# Fitting a helical minibinder to a loop-rich site on a DNA ligase

A surface built largely from loops poses an awkward chemical problem. Hydrophobic side chains lie among charges and exposed backbone groups, so a binder has to cover the greasy parts while compensating any polar group it takes away from water. The site here was a surface of this kind, on an ATP-dependent DNA ligase from Robinsoniella.

Target sequence, possibly a single domain of the enzyme: MANEEYIVTGYIYKVRNIYSLVLGRYRNGRLLYKGHITLGVSAGVIKTLVPTGRNPFSILPKGNENAIWVAHQVCTVEYIPNTKGAMRQPVFKGMRLDVYPEEVEE

Starting minibinder, 73 residues: SKEDRLFYYLSRFAELARDSEAAMRSFARTAARAGISSYSREELMRRLGVSEELLDRLLEAAEEEGVISLRFQ

Modelled complex:
Amino acid sequence: MANEEYIVTGYIYKVRNIYSLVLGRYRNGRLLYKGHITLGVSAGVIKTLVPTGRNPFSILPKGNENAIWVAHQVCTVEYIPNTKGAMRQPVFKGMRLDVYPEEVEE
Amino acid sequence: SKEDRLFYYLSRFAELARDSEAAMRSFARTAARAGISSYSREELMRRLGVSEELLDRLLEAAEEEGVISLRFQ
Repeated sequence: MANEEYIVTGYIYKVRNIYSLVLGRYRNGRLLYKGHITLGVSAGVIKTLVPTGRNPFSILPKGNENAIWVAHQVCTVEYIPNTKGAMRQPVFKGMRLDVYPEEVEE
Repeated sequence: SKEDRLFYYLSRFAELARDSEAAMRSFARTAARAGISSYSREELMRRLGVSEELLDRLLEAAEEEGVISLRFQ
């Protein structure tokens, strides 16, 4: 299992109080979209987010049309590494206050 | 330092709290959990970049969330 930091850029309400966080990471100063994390995300976590209304990605990533964009925070995600760099079975492990968002790079 | 990173988030939440209940709540929870009671009023205004009026609102919210005793000078 890997445990890695990701930038929380927004959230999406799914159904029945299930929420996904919209993840990002920097590469050479550009914010890259890194998918969603749903498992382990509680309504309590959503309440700690601060909506800004500003899409931080240069192009709206597909599947994020209903995202509520938030002031960036950092979280830890646990997952099974994929040889192609994708996250398998990701689980949200918590928010971080000891890492700047700008420090979170690929 | 961890303190610098903490105040990065606190100051961002404080700035947004002028117009956002969510930001006010996020400030309050963060401040209560981190234990900012050792900072003077003047230090908080300086570190957070906020007016006395806004600081009063922020500290009231933090008291409601988890009660932090803050010393004022």

Every structure and every verdict on binding below was computed, not measured. Each variant was built on the working design, meaning the best binder up to that point, and all changes were in the binder.

## 1. Phe13→Leu and Leu16→Glu

With Phe13→Leu and Leu16→Glu in helix 1, the binder was predicted to bind much more weakly. Its Phe13 had rested against target Val50 and Gln73, while its Leu16 grazed target Val50 and Ala71. The variant could not be placed reliably on the target. Shrinking an aromatic ring and adding a charge beside a valine could each have spoiled hydrophobic packing, but the pair did not separate these effects. The starting sequence remained the working design.

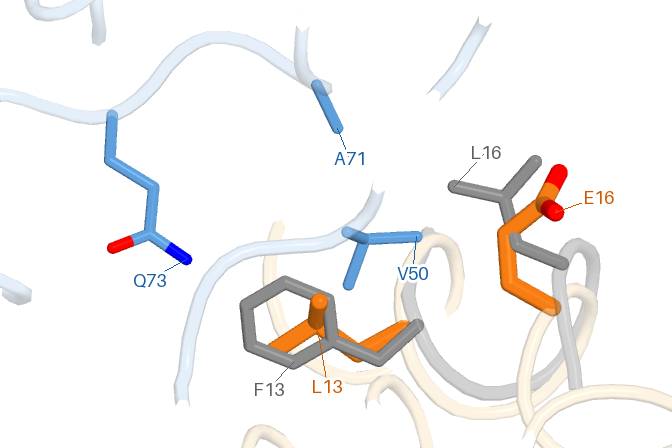
Phe13→Leu and Leu16→Glu, with old side chains in gray, new ones in orange, and target Val50, Ala71 and Gln73 in blue. In every panel, a dashed line is a polar contact in that particular model; the discussion ignores those that don't recur across predictions.

## 2. Ser26→Ala

Ser26→Ala, in helix 2, was predicted to stabilize the complex. The serine had hydrogen bonded to the backbone of target Thr48, whereas alanine only brushed target Val50. Elsewhere, binder Leu6 gained packing against target Leu97 and binder Tyr8 gained a hydrogen bond to target Glu102, although binder Arg12 let go of target Ala71 and His72.

Alanine suits a helix better than serine and has no hydroxyl to desolvate, which may have let the binder settle more favorably. Ala26 entered the working design.

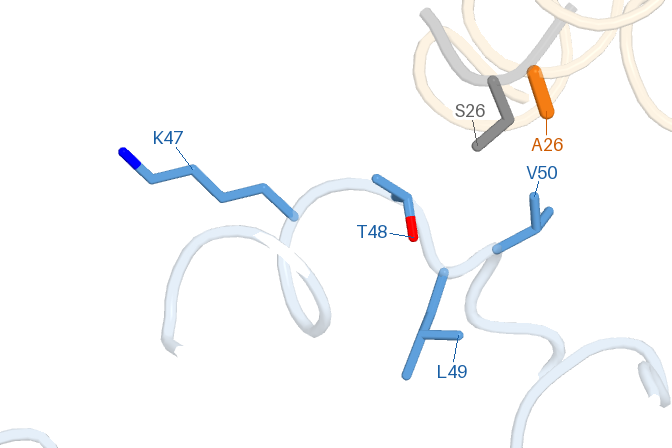
Ser26→Ala beside target Lys47, Thr48, Leu49 and Val50.

## 3. Tyr9→Asn and Ala22→Glu

Tyr9→Asn in helix 1 and Ala22→Glu in helix 2 were together predicted to be harmless, with no clear gain. The tyrosine had lain against target Gln73, Leu97 and Pro101 and hydrogen bonded to the Val99 backbone. Asparagine gave up that packing and bonded to the backbones of target Leu97 and Val99. The new glutamate leaned on target Pro51, which alanine had scarcely reached.

Binder Leu6 and Arg12 gained hydrogen bonds to the target backbone, and binder Tyr8 shifted its packing from target Pro101 to Glu102. However, binder Arg5 lost its hydrogen bond to target Asp98 and its salt bridge to Glu103. The gains and losses apparently cancelled, and the variant was set aside.

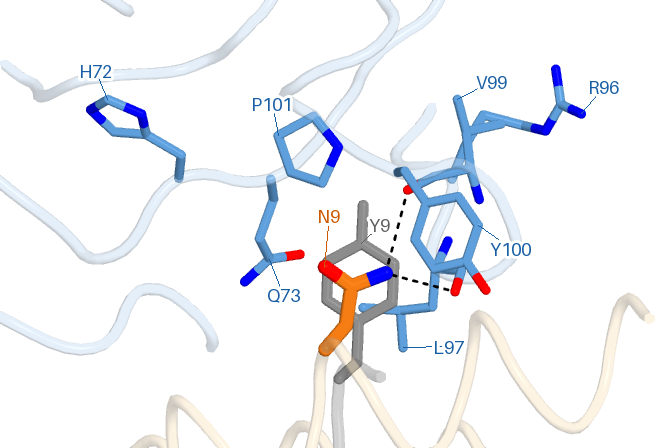
Tyr9→Asn among target residues including Gln73, Leu97, Val99 and Pro101.

## 4. Tyr8→Phe

The calculation strongly disfavored Tyr8→Phe in helix 1. The tyrosine ring had sat against target Tyr100 and Pro101, and the residue hydrogen bonded to target Glu102. Phenylalanine lacks only the hydroxyl, yet no dependable binding arrangement emerged. This suggested that the bond to the carboxylate helped position the helix, and Tyr8 stayed.

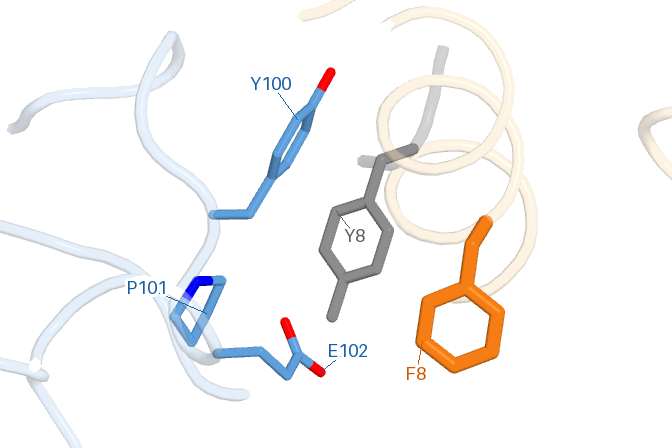
Tyr8→Phe next to target Tyr100, Pro101 and Glu102.

## 5. Tyr9→Asn and Ile68→Glu

The variant combining Tyr9→Asn in helix 1 with Ile68→Glu in a loop was predicted to bind more tightly. Asparagine again traded ring packing for hydrogen bonds to the backbones of target Leu97 and Val99, a natural role for an amide that can both donate and accept. Binder Arg5, Leu6, Tyr8 and Arg12 rearranged as in variant 3.

Binder position 68 had no persistent contact with the target before or after, so the contacts did not explain why this pair fared better than the earlier one. Neither change could be credited alone, and both were carried forward.

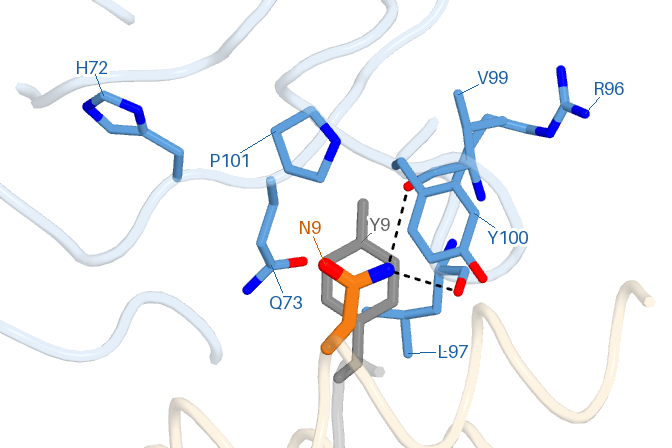
Tyr9→Asn with target Gln73 and the stretch containing Leu97, Val99 and Pro101.

## 6. Arg12→Val and Thr30→Ala

Arg12→Val in helix 1, together with Thr30→Ala in helix 2, was predicted to destabilize the complex severely. The arginine had hydrogen bonded to the backbone of target His72. The threonine had bonded to the backbone of target Thr48 and touched Leu97. Neither replacement has a side chain capable of hydrogen bonding, which may be why the variant had no trustworthy docked position. Either change could have been responsible, and both were dropped.

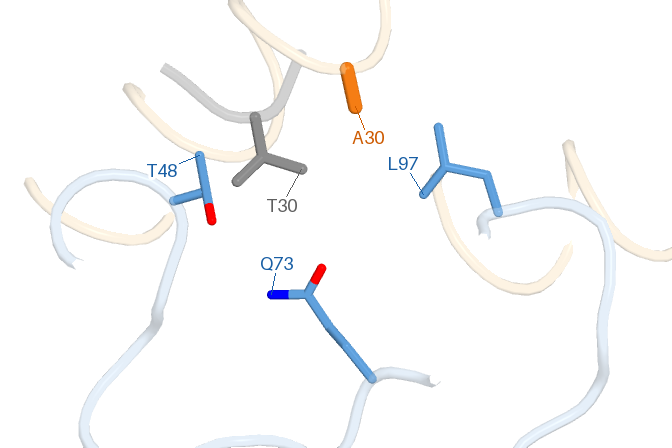
Thr30→Ala near target Thr48, Gln73 and Leu97.

## 7. Arg12→Tyr

On its own, Arg12→Tyr in helix 1 was predicted to be very harmful. The ring found target Ala71, but the hydrogen bond to the His72 backbone disappeared. Binder Phe13 lost its packing with target Ala71 and Leu97, and the contact with target Val50 passed from binder Ala26 to Ala23. A long, flexible donor seemed to reach this loop in a way that a rigid ring could not without disturbing its neighbors. The working design kept Arg12.

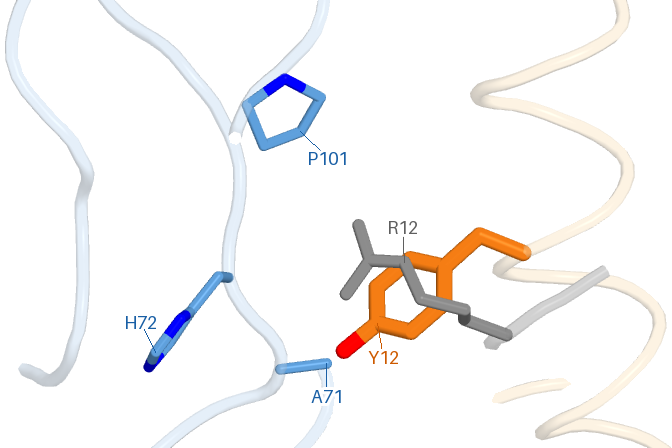
Arg12→Tyr alongside target Ala71, His72 and Pro101.

## 8. Tyr8→Ala

Predicted binding became much weaker with Tyr8→Ala in helix 1. In the working design, the tyrosine lay against target Tyr100 and Glu102 and hydrogen bonded to the latter. A methyl group could presumably replace neither the ring's surface nor the hydroxyl, and the binder's placement became uncertain. The change was discarded.

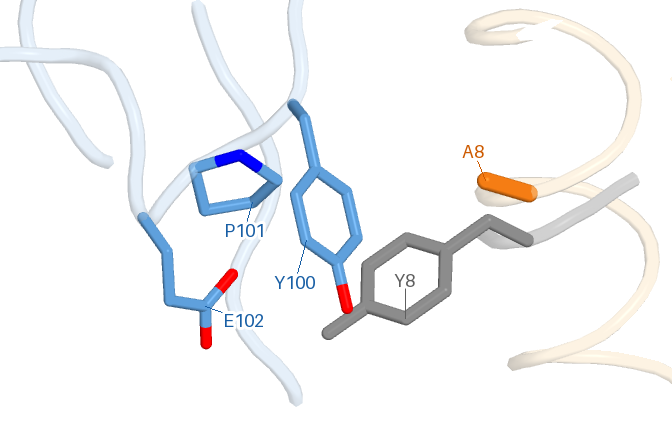
Tyr8→Ala with target Tyr100, Pro101 and Glu102.

## 9. Leu6→Met and Phe27→Tyr

Leu6→Met in helix 1 and Phe27→Tyr in helix 2 left predicted binding about the same. Methionine preserved the main-chain hydrogen bond to target Leu97 but not leucine's packing against it. Either ring at binder position 27 only skimmed target Val50. Packing also lapsed between binder Arg5 and target Val99, and between binder Phe13 and target Leu97, at no evident net cost. These conservative changes appeared tolerable, but they were not adopted.

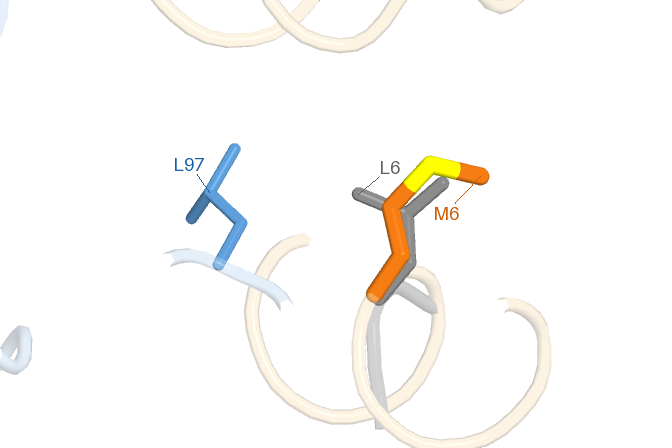
Leu6→Met beside target Leu97.

## 10. Arg5→Tyr

Arg5→Tyr, early in helix 1, was heavily disfavored by the calculation. The arginine had stretched along target Asp98, Val99 and Tyr100, and with tyrosine there was no convincing model of the complex. Its salt bridge had already gone in variant 5, so that bond could not account for the result. Its flexible shape, or its positive charge near an acidic stretch of the target, may have mattered instead. Arg5 was retained.

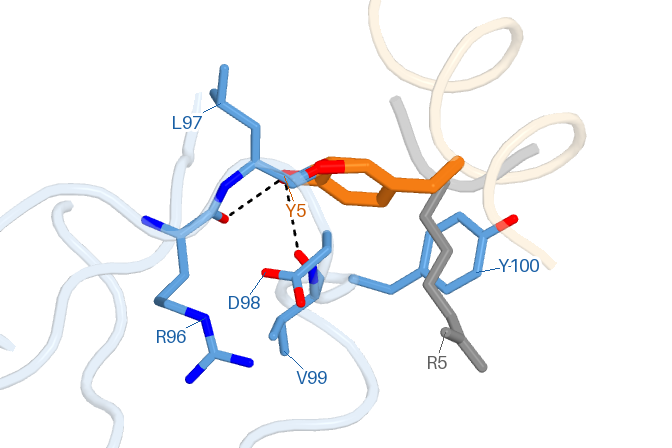
Arg5→Tyr by the target segment from Arg96 to Tyr100.

## 11. Tyr8→Phe

Tyr8→Phe, now in a binder carrying Asn9 and Glu68, was predicted to destabilize the complex greatly. The ring on helix 1 still met target Tyr100 but lost both the packing and the hydrogen bond with Glu102. Binder Arg12 left the backbone of target His72 for a salt bridge with Glu102. Binder Arg5 paired with target Glu103 and came off Val99, while binder Phe13 came off target Ala71.

The new salt bridges evidently did not compensate. Together with variants 4 and 8, this pointed to the hydroxyl as an organizer of the local interface. The working design was unchanged.

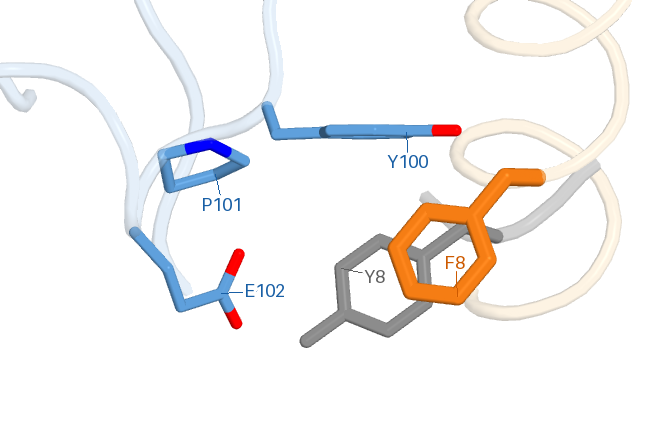
Tyr8→Phe near target Tyr100, Pro101 and Glu102.

## 12. Leu6→Phe and Arg33→Gln

The pairing of Leu6→Phe in helix 1 with Arg33→Gln in helix 2 was predicted to be harmful. Phenylalanine kept both the packing and the main-chain hydrogen bond with target Leu97. Glutamine made only glancing contact with target Gly44 and Thr48, where arginine had rested on Thr48, and binder Thr30 lost its packing with target Leu97. A looser helix 2 was a plausible cause, though the bulkier ring could also have displaced the threonine. Neither change was kept.

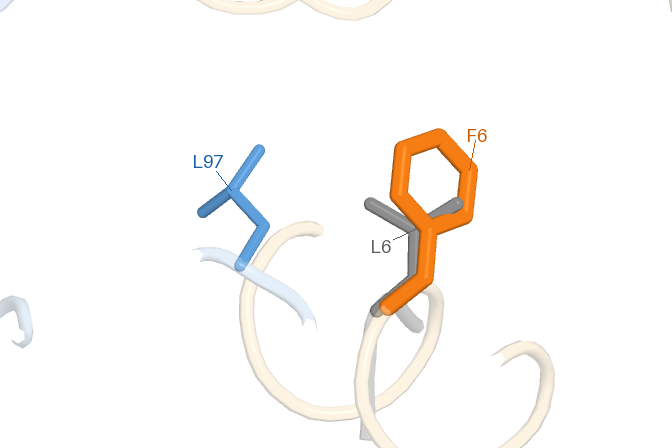
Leu6→Phe next to target Leu97.

## 13. Leu16→Glu

With Leu16→Glu alone in helix 1, the binder was predicted to bind more tightly. By this stage the leucine lay against target Val50 and Thr52. Glutamate preserved those contacts and added a salt bridge to target Arg54. Its methylene groups probably supplied enough nonpolar surface while its carboxylate reached the charge, and Glu16 joined the working design.

In hindsight this cast suspicion on Phe13→Leu in variant 1, although the rest of the binder had also changed since then.

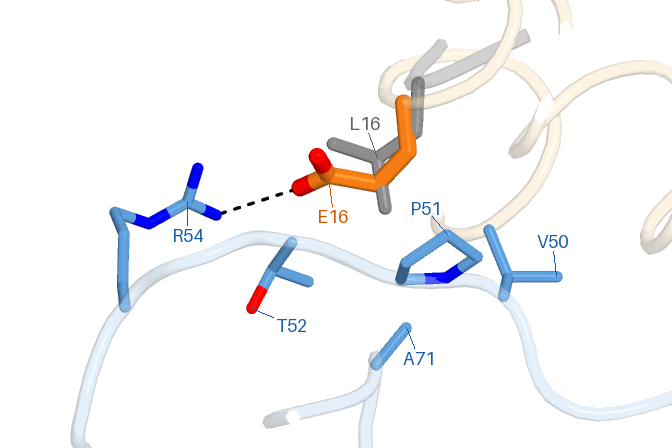
Leu16→Glu among target residues including Val50, Thr52 and Arg54.

## 14. Ala23→Lys and Glu60→Asp

The calculation disfavored Ala23→Lys in helix 2 combined with Glu60→Asp in helix 4. Alanine had only just reached target Val50 and Pro51, whereas lysine pressed against both and hydrogen bonded to the Pro51 backbone. Binder Arg29 also moved away from the like charge of target Lys47. However, binder Phe13 and Ala26 lost their packing with target Val50, which may have outweighed those gains. Binder position 60 had no lasting target contact in either form. The pair was dropped.

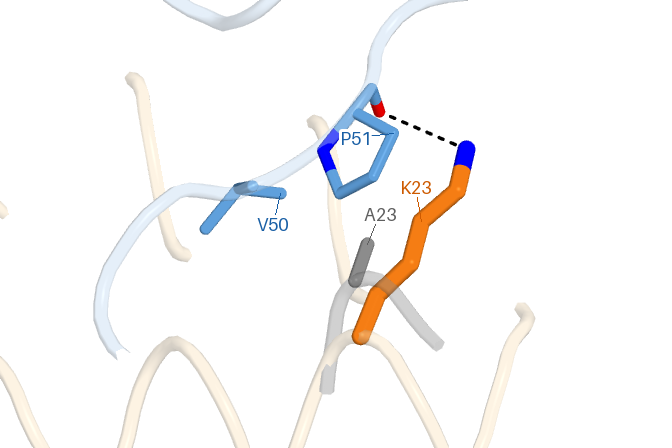
Ala23→Lys beside target Val50 and Pro51.

## 15. Ala23→Lys and Ser40→Gln

Ala23→Lys with the loop change Ser40→Gln was predicted to weaken binding. The lysine made the same contacts as before, and neither residue at binder position 40 engaged the target steadily. Binder Arg29 exchanged its close approach to the charge of target Lys47 for a hydrogen bond to that residue's backbone. Against this, binder Leu6 lost its main-chain bond to target Leu97, and binder Phe13 again left target Val50. The shared lysine looked the likelier cause, and the working design stood.

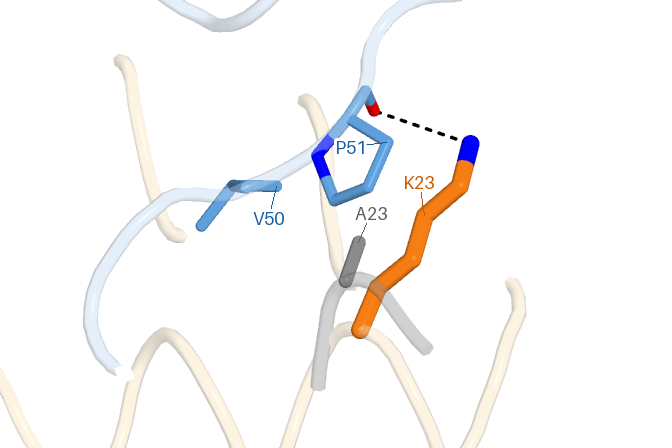
Ala23→Lys with target Val50 and Pro51.

## 16. Ala23→Lys

Ala23→Lys by itself was predicted to destabilize the complex, so it needed no partner change to do harm. The lysine once more covered target Val50 and Pro51 and bonded to the Pro51 backbone, and binder Arg29 bonded to the backbone of target Lys47. Binder Phe13 and Ala26 lost target Val50, and binder Leu6 lost its hydrogen bond to target Leu97. The long side chain seemed to win its own contacts by prying more useful ones apart. Ala23 stayed.

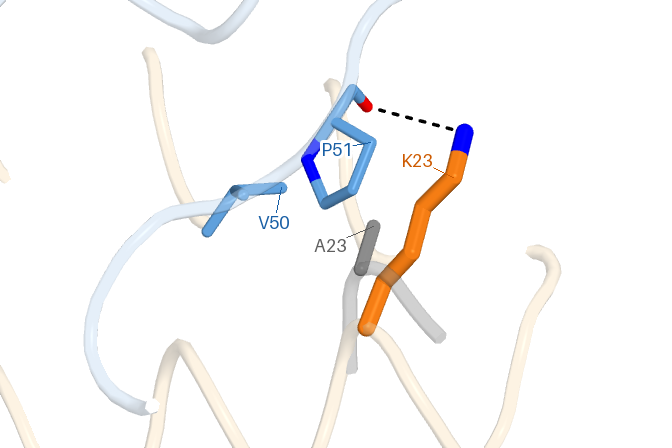
Ala23→Lys near target Val50 and Pro51.

## The final design and what this target wants

The best design overall was variant 13, carrying Tyr9→Asn, Leu16→Glu, Ser26→Ala and Ile68→Glu. It was predicted to bind much more tightly than the starting design, and its interface was modelled with confidence.

Final sequence: SKEDRLFYNLSRFAEEARDSEAAMRAFARTAARAGISSYSREELMRRLGVSEELLDRLLEAAEEEGVESLRFQ

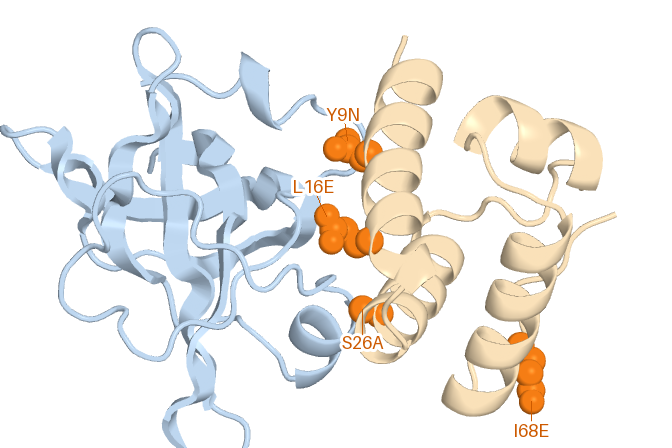
The whole final complex, with the target in pale blue, the binder in pale orange and the side chains that differ from the start as orange spheres.

The predictions favored a binder whose helix 1 carried most of the interface. That meant a long, positive Arg5 along target Asp98 to Tyr100, and a Tyr8 offering both its ring to target Tyr100 and its hydroxyl to Glu102. Binder Asn9 and Arg12 supplied hydrogen bonds to the target's loop backbone, although Asn9 was favored only alongside Glu68. Binder Phe13 covered the patch around target Val50 and Leu97, and the acidic Glu16 beside it met target Arg54.

On helix 2, the predictions favored small alanines at positions 23 and 26, facing target Val50. Binder Thr30 and Arg33 held target Thr48, though these two, like Phe13, were never changed alone. The changes to avoid, by the same calculations, were removing the hydroxyl of binder Tyr8, replacing Arg5 or Arg12 with tyrosine, and putting a long lysine at position 23, where new contacts came at the expense of existing packing.